The binder covers a patch made mostly of loops on its target, a Streptomyces transglycosylase-like protein with an SLT domain. This surface mixes arginines with small residues and exposed backbone, and neighboring helices add glutamines. All structures and binding effects here are computed by a model, and none is measured.

Target sequence: MSFTTKIRRKTVIRSATALAAGVLVAGGLAVQASAGETDGKDNRANAEILDTKCAVPGDYDPAIINTVHDVATQRGVNDKVMLAAFEAGWVESHMNNLNCGDRDSLGVFQQRPSAGWGTPEQILDPVYATNAFLDQAIPNDANDPSMTAGQLAQSVQRSAFPDRYDESEGKAREMIDAAANG

Starting binder, 71 residues with three helices: MRPQYEVLYPFMTPAHRRRLRELDRAYLAWMRRYGGSDSPDPDARERSHRRIEAETEAVLAPVWARYRAAA

This is the structural model for those sequences.
């Protein structure tokens, strides 16, 4: 029973900037609808795309990324599995512990009780949810080491948007660094 | 068999287990056909994905009901 390790609280670095949506320049707002590949549509978490009543913060929760990183580190995962967990959590929920999502999806990884991920209470525990993701990701990686981190995340999440995980690699690495270095 | 089904295993019949394995194979086939960024038919991709999900949920619903009734 190695899953009873309590979530270790880390000092949360107070973000002084809300860069995801807060940096606007009047008159220079041409960038708000620019032809940039990620602007607008693809920046939203899957939870918000698939359930428009599910408001998702524009950036990660520091406590959540610290928890995901701690759990994955305790499991001894390699770099690809760590990256897959962060890509999944970012794409699904922006690394926020959501109480909403498509159908009965909940939490950081948008796991569904009806799909066998656990009870709502278990899924809303980020330690449980991360371990549930890793329980599949670790053997999936061992079974096919040629997958990218995003393909690995997709093999676990089985989402309707298979390409989004690899596309989030840059953001995922930013969050891994933030969780590792404080 | 996916690890998340392990808690349900005592509540599955052999037919449930067989069907879930078939659906897992169907999902892997869906990934091979539609999983790349250059998929030519996004509407067919989404419909096929939804169908596999719905069939899997239909198999699991009565199994979950048995699990919850025993808890």
């Amino acid at each position: 029973m190695s899953f009873t390790t309590k979530i270790r609280r880390k000092t949360v670095i107070r973000s002084a900037t809300a860069l995801a949506a807060g940096v606007l320049v009047a008159g220079g707002l041409a960038v708000q609808a620019s032809a940039g590949e990620t602007d607008g549509k693809d920046n939203r978490a899957n939870a918000e795309i698939l359930d428009t009543k599910c408001a998702v913060p524009g950036d990660y929760d520091p406590a959540i990324i610290n928890t995901v990183h701690d759990v994955a580190t305790q499991r001894g995962v390699n770099d690809k599995v760590m990256l897959a967990a962060f890509e999944a959590g970012w794409v699904e929920s922006h690394m926020n512990n959501l109480n909403c999502g498509d159908r009965d999806s909940l939490g950081v990884f948008q796991q569904r009780p009806s799909a066998g991920w656990g009870t709502p209470e278990q899924i809303l525990d980020p330690v449980y949810a991360t371990n549930a993701f890793l329980d599949q990701a670790i053997p999936n990686d061992a079974n096919d080491p040629s997958m990218t981190a995003g393909q690995l995340a997709q093999s676990v999440q089985r989402s309707a948007f298979p390409d989004r995980y690899d596309e989030s690699e840059g953001k995922a690495r930013e969050m891994i660094d933030a969780a590792a270095n404080g | 068999m996916r690890p998340q089904y392990e808690v349900l295993y005592p509540f599955m019949t052999p037919a449930h287990r067989r069907r879930l394995r078939e659906l897992d194979r169907a999902y892997l086939a869906w990934m091979r056909r539609y999983g790349g960024s250059d998929s030519p038919d996004p509407d067919a991709r989404e419909r096929s994905h939804r169908r596999i999900e719905a069939e899997t949920e239909a198999v699991l619903a009565p199994v979950w009901a048995r699990y919850r009734a025993a808890a």

Each trial makes one or more swaps in the template, the best binder so far. Swaps are always in the binder, and residues numbered above 100 always belong to the target.

## Trial 1: Position 2

Benchmarked against the template, Arg2→Trp ranks lower for predicted binding. From the binder's opening loop, Arg2 hydrogen-bonds to the target's Gln136 and Val156 backbone, and rests against Arg158 despite their shared charge. The variant cannot be placed reliably, but a bulky, rigid ring may fit this spot poorly.

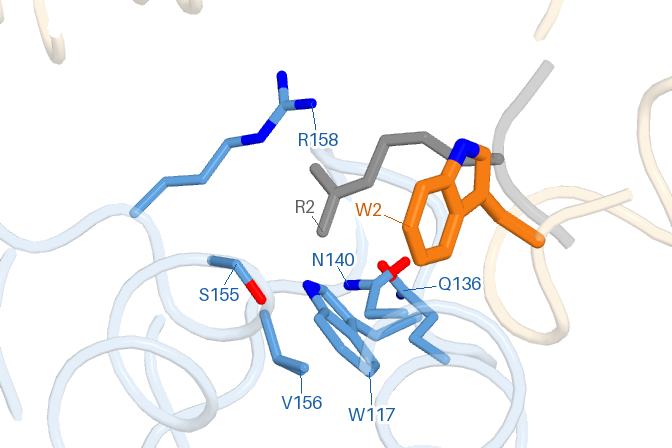
Arg2→Trp overlaid on the template's pose, with the old side chain gray, the new one orange, and target residues including Gln136, Val156 and Arg158 blue. Only one of the repeated predictions is pictured each time, with dashes for its possible hydrogen bonds; a bond that most other predictions lack is treated as absent in the text.

## Trial 2: Positions 2, 4 and 45

The verdict on Arg2→Gln, Gln4→Glu and Arg45→Tyr is sharply reduced predicted binding. In helix 1, Gln4 hydrogen-bonds to Gln136 and the Ala115 backbone, while Arg45 in helix 3 only grazes the target. Glutamate lacks glutamine's hydrogen-bond donor, which could matter, but three swaps and an uncertain structure leave the cause open.

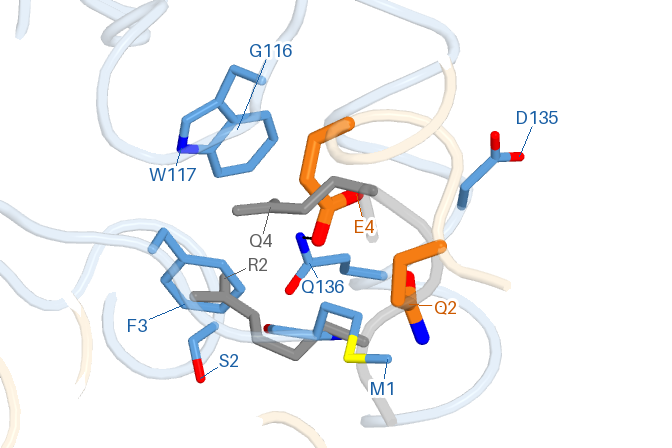
Gln4→Glu and Arg2→Gln, with target residues including Gly116, Trp117 and Gln136.

## Trial 3: Position 27

Once Tyr27→Glu is in the sequence, affinity is expected to be much lower. Tyr27, in helix 2, hydrogen-bonds to Gln154 and lies against Arg158. No dependable pose emerges for the variant. Although glutamate complements arginine's charge, it probably cannot replace the ring's reach and broad face.

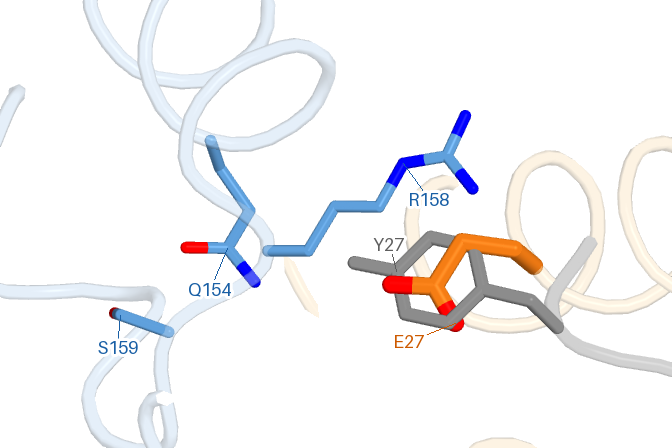
Tyr27→Glu, with target residues Gln154, Arg158 and Ser159.

## Trial 4: Positions 5, 49 and 57

The binder bearing Tyr5→Leu, His49→Trp and Glu57→Lys is predicted to stick far worse than the template. Tyr5 makes little contact, but in helix 3, His49 hydrogen-bonds to the backbone of Arg158 and Ser159, and Glu57 forms a salt bridge with Arg112. Tryptophan may crowd that backbone and lysine may repel Arg112, though the variant's placement is too uncertain to tell.

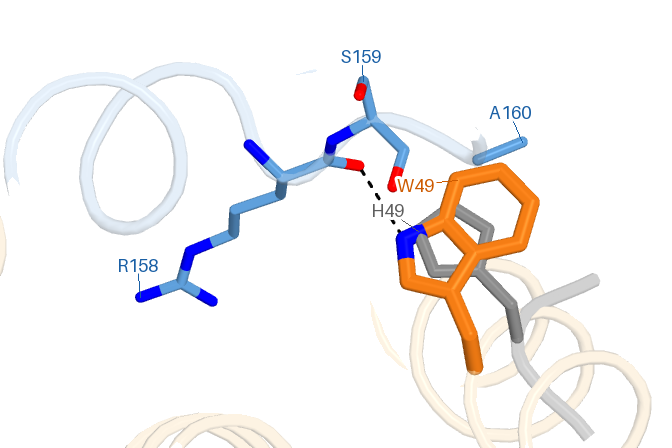
His49→Trp, with target residues Arg158, Ser159 and Ala160.

## Trial 5: Position 24

With Asp24→Val, the modelled interface is likely far worse than the template's. Asp24, in helix 2, forms a salt bridge with Arg158. The variant has no trustworthy pose, but a greasy, branched side chain is plausibly a poor neighbor for that charge.

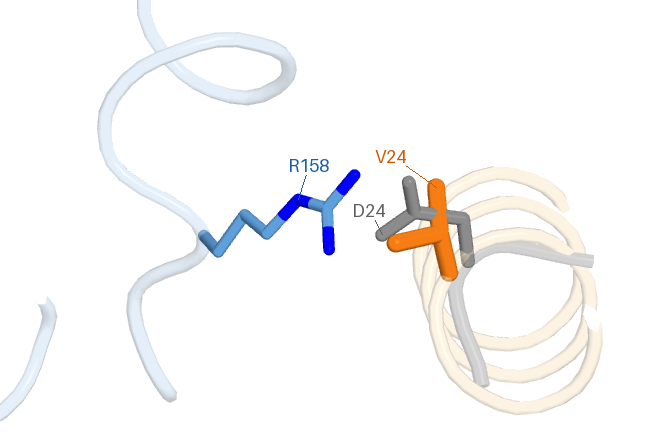
Asp24→Val overlaid on the template's pose, beside target Arg158.

## Trial 6: Position 45

Placed in the template, Arg45→Gln seems highly favorable to predicted binding. The arginine only brushes Ala160, Pro162 and Asp163, whereas glutamine hydrogen-bonds to the Ala160 backbone. Next door, the binder's Glu46 settles against Phe161. The shorter, neutral amide probably lets helix 3 fit this loop more closely. This variant becomes the template.

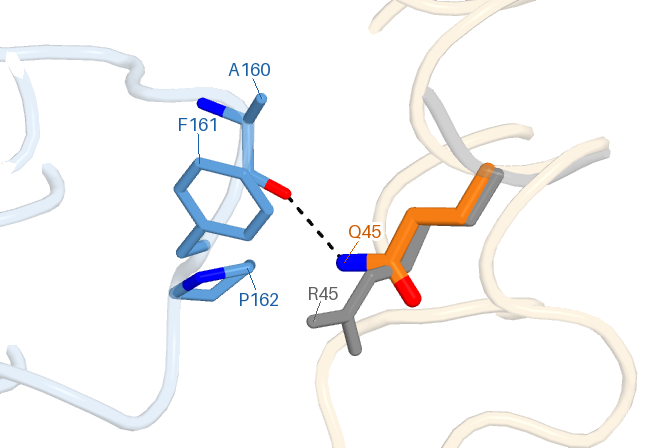
Arg45→Gln near target Ala160, Phe161 and Pro162, with the old binder overlaid on the new pose.

## Trial 7: Positions 24, 35 and 36

Compared with the template, the variant with Asp24→Gln, Gly35→Phe and Gly36→His ranks about equally for predicted binding. The binder shifts, and both the salt bridge from position 24 and Gln45's backbone hydrogen bond disappear. In the loop after helix 2, Phe35 gains contact with Gln151, Gln154 and Pro162, while His36 finds no lasting partner. New packing may offset the lost polar contacts. The template stays unchanged.

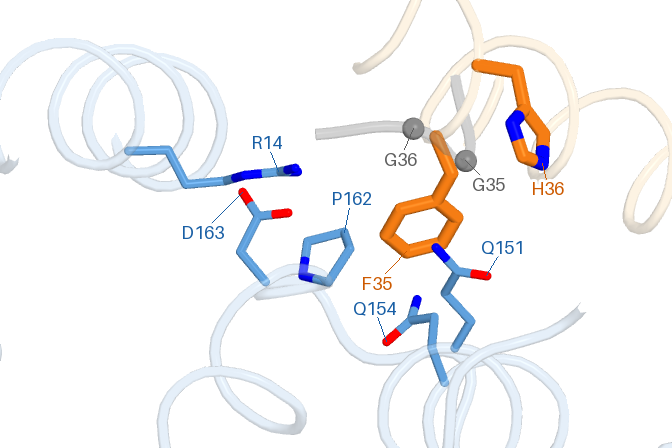
Gly35→Phe and Gly36→His near target Gln151, Gln154, Pro162 and Asp163, with the old binder overlaid on the new pose.

## Trial 8: Position 30

For Trp30→Ala, the computed verdict is greatly reduced binding. Trp30 reaches from helix 2 to cover Ala160 and Pro162. The variant's position is unresolved, but a methyl group presumably leaves much of that nonpolar surface bare.

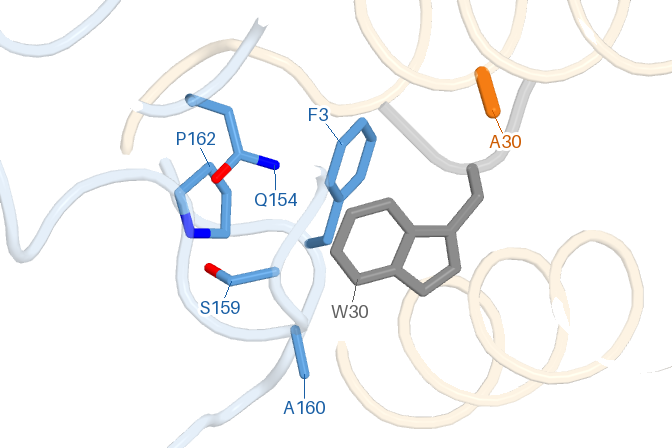
Trp30→Ala, with target residues including Ala160 and Pro162.

## Trial 9: Positions 50 and 57

With Arg50→Ala and Glu57→Thr in helix 3, expected affinity is lower. Their respective salt bridges to Asp102 and Arg112 give way to glancing contacts. The binder moves and its Glu53 picks up Arg112, apparently without making up the loss. Either swap, or both, could be responsible.

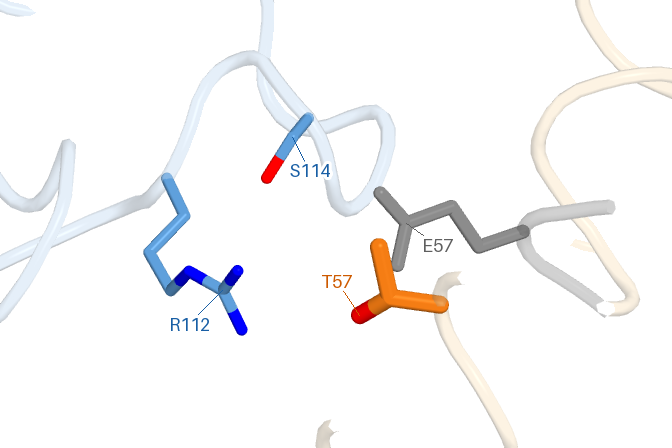
Glu57→Thr, with target residues Arg112 and Ser114.

## Trial 10: Positions 24, 45 and 64

A binder carrying Asp24→Glu, Gln45→Arg and Trp64→Arg is predicted to hold on far less well than the template. It lengthens the acid facing Arg158 and removes the helix 3 tryptophan that hydrogen-bonds to the Ser114 backbone and covers Gly116. Its new contacts are uncertain, but undoing the favorable swap at position 45 probably contributes.

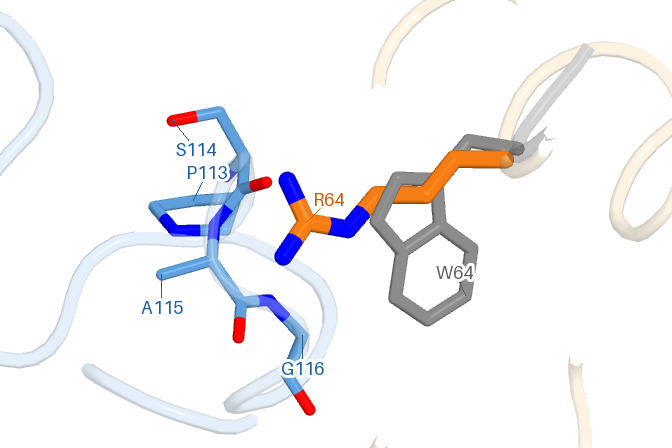
Trp64→Arg overlaid on the template's pose, beside target Pro113 through Gly116.

## Trial 11: Positions 4, 9 and 64

The computed interface for Gln4→Asn, Tyr9→Pro and Trp64→Phe is likely much poorer than the template's. Asn4, one carbon shorter, loses glutamine's hydrogen bonds. Phe64 lies against Ala115 and Gly116 but cannot bond to Ser114, and in the shifted pose the binder's Arg2 lets go of Val156 and Arg158. Position 9 has no stable target contact either way, though proline could distort helix 1.

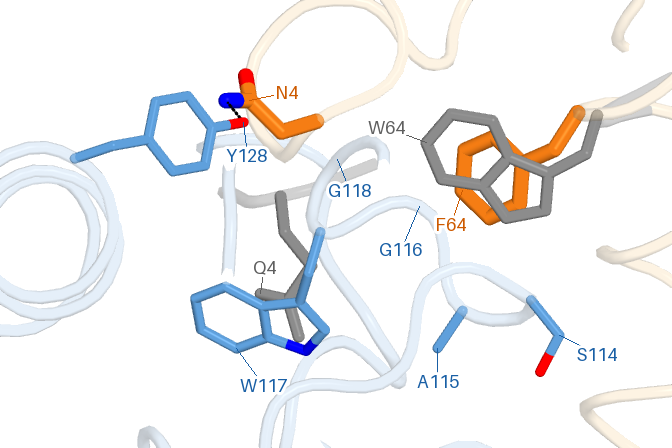
Gln4→Asn and Trp64→Phe near target Ser114 through Gly118, with the old binder overlaid on the new pose.

## Trial 12: Positions 37, 53 and 64

Together, Ser37→Ala, Glu53→Asp and Trp64→Glu seem strongly unfavorable to predicted binding. The binder's loop residue Ser37 hardly reaches Asp163, while Glu53 pairs with Arg103. A shorter acid might miss that arginine, and a charge at position 64 might suit the Gly116 loop poorly. Without a reliable pose, both remain guesses.

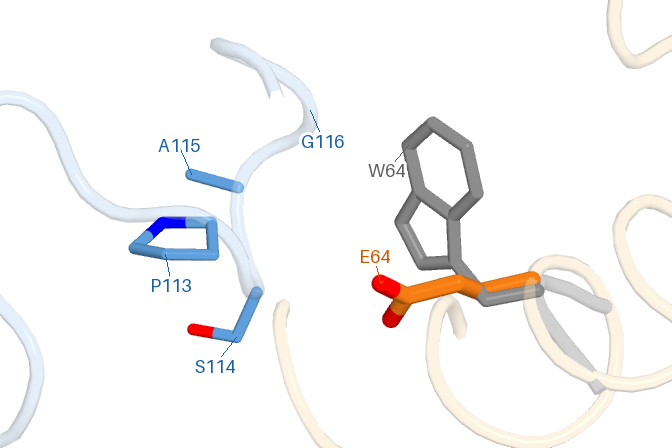
Trp64→Glu overlaid on the template's pose, beside target Pro113 through Gly116.

## Trial 13: Positions 2, 37 and 64

Set against the template, the combination of Arg2→Trp, Ser37→His and Trp64→Met ranks lower for modelled binding. As the binder shifts, His37 gains hydrogen bonds to Asp163. However, Trp2 only skims Gln136 and Asn140, Met64 keeps Gly116 but loses the Ser114 bond, and the binder's Gln4 no longer bonds to Gln136. Trp2 is a reasonable suspect, since it also ranks lower alone.

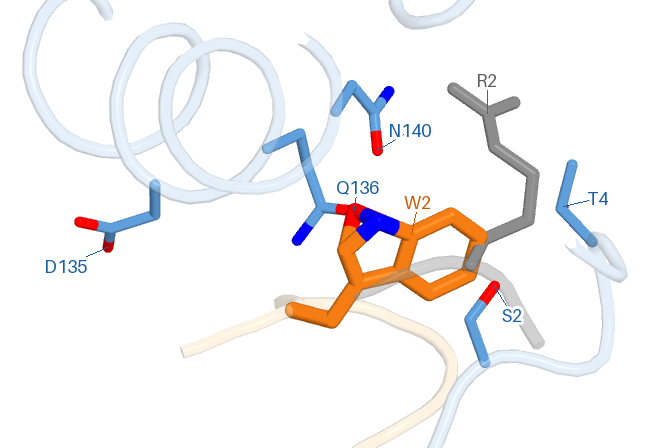
Arg2→Trp near target Asp135, Gln136 and Asn140, with the old binder overlaid on the new pose.

## Trial 14: Positions 3 and 64

The verdict on Pro3→Lys and Trp64→Tyr is improved predicted binding. In helix 1, Lys3 keeps proline's contact with Gln136, reaches Asp135 and adds a hydrogen bond from its own backbone to Gln136, perhaps using the NH that proline lacks. Tyr64 gives up tryptophan's hydrogen bond and rests on Pro113 and Ser114. The pose adjusts, with the binder's Gln4 trading Gly116 and Gln136 for Trp117. Neither swap can be credited alone, and both enter the template.

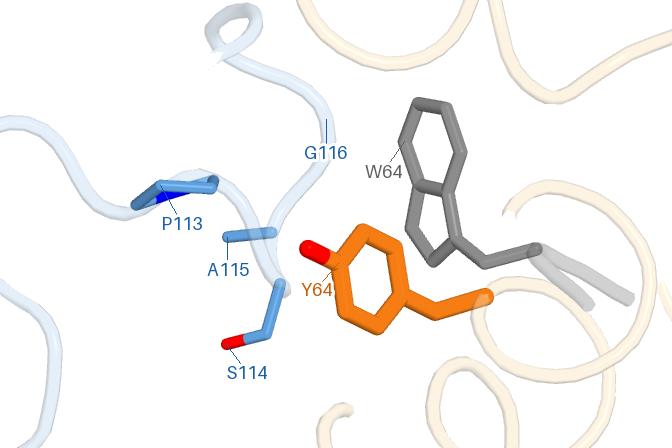
Trp64→Tyr, with target residues Pro113 through Gly116.

## Trial 15: Positions 2, 46 and 64

Once Arg2→Gln, Glu46→Lys and Tyr64→Ile are in place, affinity is predicted to be higher. Gln2 loses arginine's hydrogen bonds to the target backbone but stays against Arg158, possibly relieving charge repulsion. Lys46 leans on Phe161, where the template's Glu46 has no consistent contact, and Ile64 stays on Ser114. The binder also shifts, bringing its Trp30 back onto Ala160 and Met31 onto Pro162. The contributions cannot be separated, and all three swaps join the template.

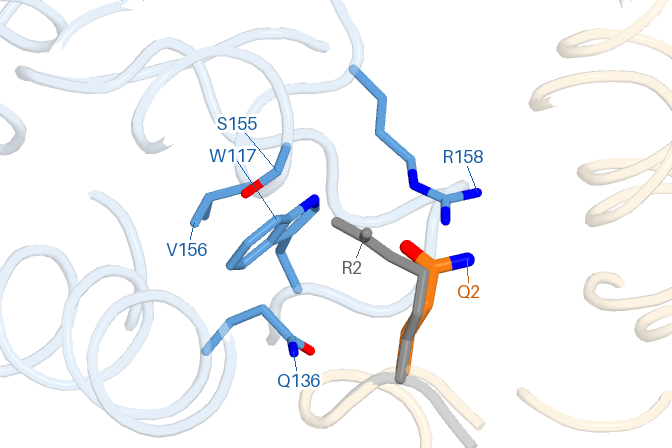
Arg2→Gln, with target residues including Ser155, Val156 and Arg158.

## Trial 16: Position 8

The binder bearing Leu8→Arg is expected to stick worse than the template. Leu8, in helix 1, just grazes Gly116, while arginine hydrogen-bonds to Tyr128 and the Trp117 backbone. But the binder's Gln2 leaves Arg158, and its Lys3 loses Gln136 and ends up near Arg158's positive charge. That disruption appears to outweigh the new bonds, and the swap is dropped.

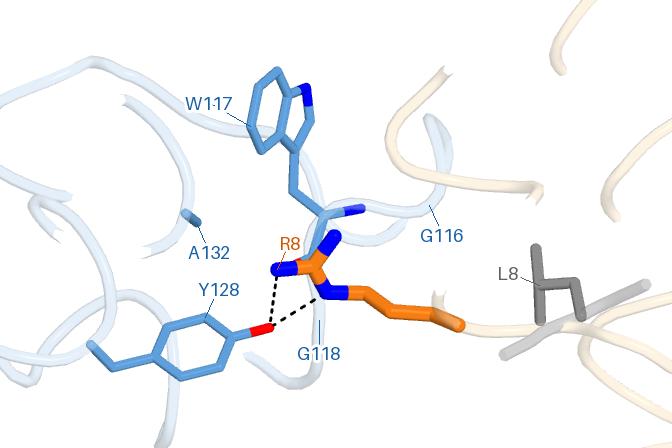
Leu8→Arg near target Gly116, Trp117 and Tyr128, with the old binder overlaid on the new pose.

## What this target wants

The best design overall comes from trial 15 and ranks far above the start for predicted binding. It carries Arg2→Gln, Pro3→Lys, Arg45→Gln, Glu46→Lys and Trp64→Ile.

Final sequence: MQKQYEVLYPFMTPAHRRRLRELDRAYLAWMRRYGGSDSPDPDAQKRSHRRIEAETEAVLAPVIARYRAAA

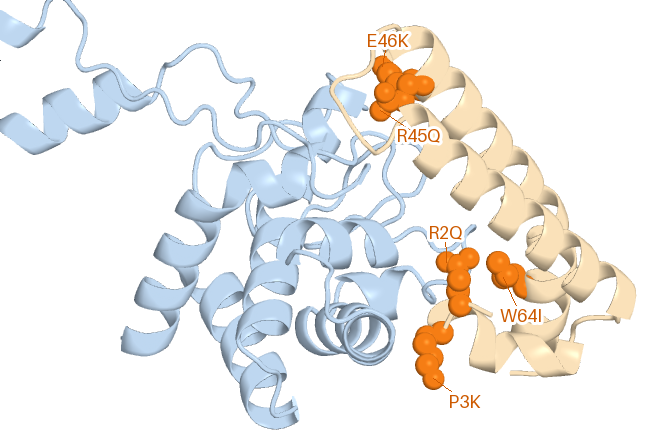
The final complex, with the target pale blue, the binder pale orange and side chains that differ from the start as orange spheres.

The predictions favor a close fit around the target loop from Arg158 to Pro162. Single swaps support four binder residues there: acidic Asp24 and aromatic Tyr27 at Arg158, the large ring of Trp30 over Ala160 and Pro162, and the amide of Gln45 at the Ala160 backbone. The binder's Met31, Lys46 and His49 extend this contact, though their individual worth is untested.

Combined swaps give less certain support for keeping the binder's Glu53 and Glu57 opposite Arg103 and Arg112, and its Arg50 opposite Asp102. Near the binder's N-terminus, the favored set is Gln2, Lys3 and Gln4, meeting Arg158, Gln136 and the Ala115 backbone respectively. Position 64 seems to suit an uncharged side chain that can pack, such as tyrosine or isoleucine.

The predictions disfavor stripping the rings from binder positions 27 and 30, valine at 24, tryptophan at 2, and arginine at 45. They also disfavor arginine at 8, where new hydrogen bonds come at the expense of existing contacts.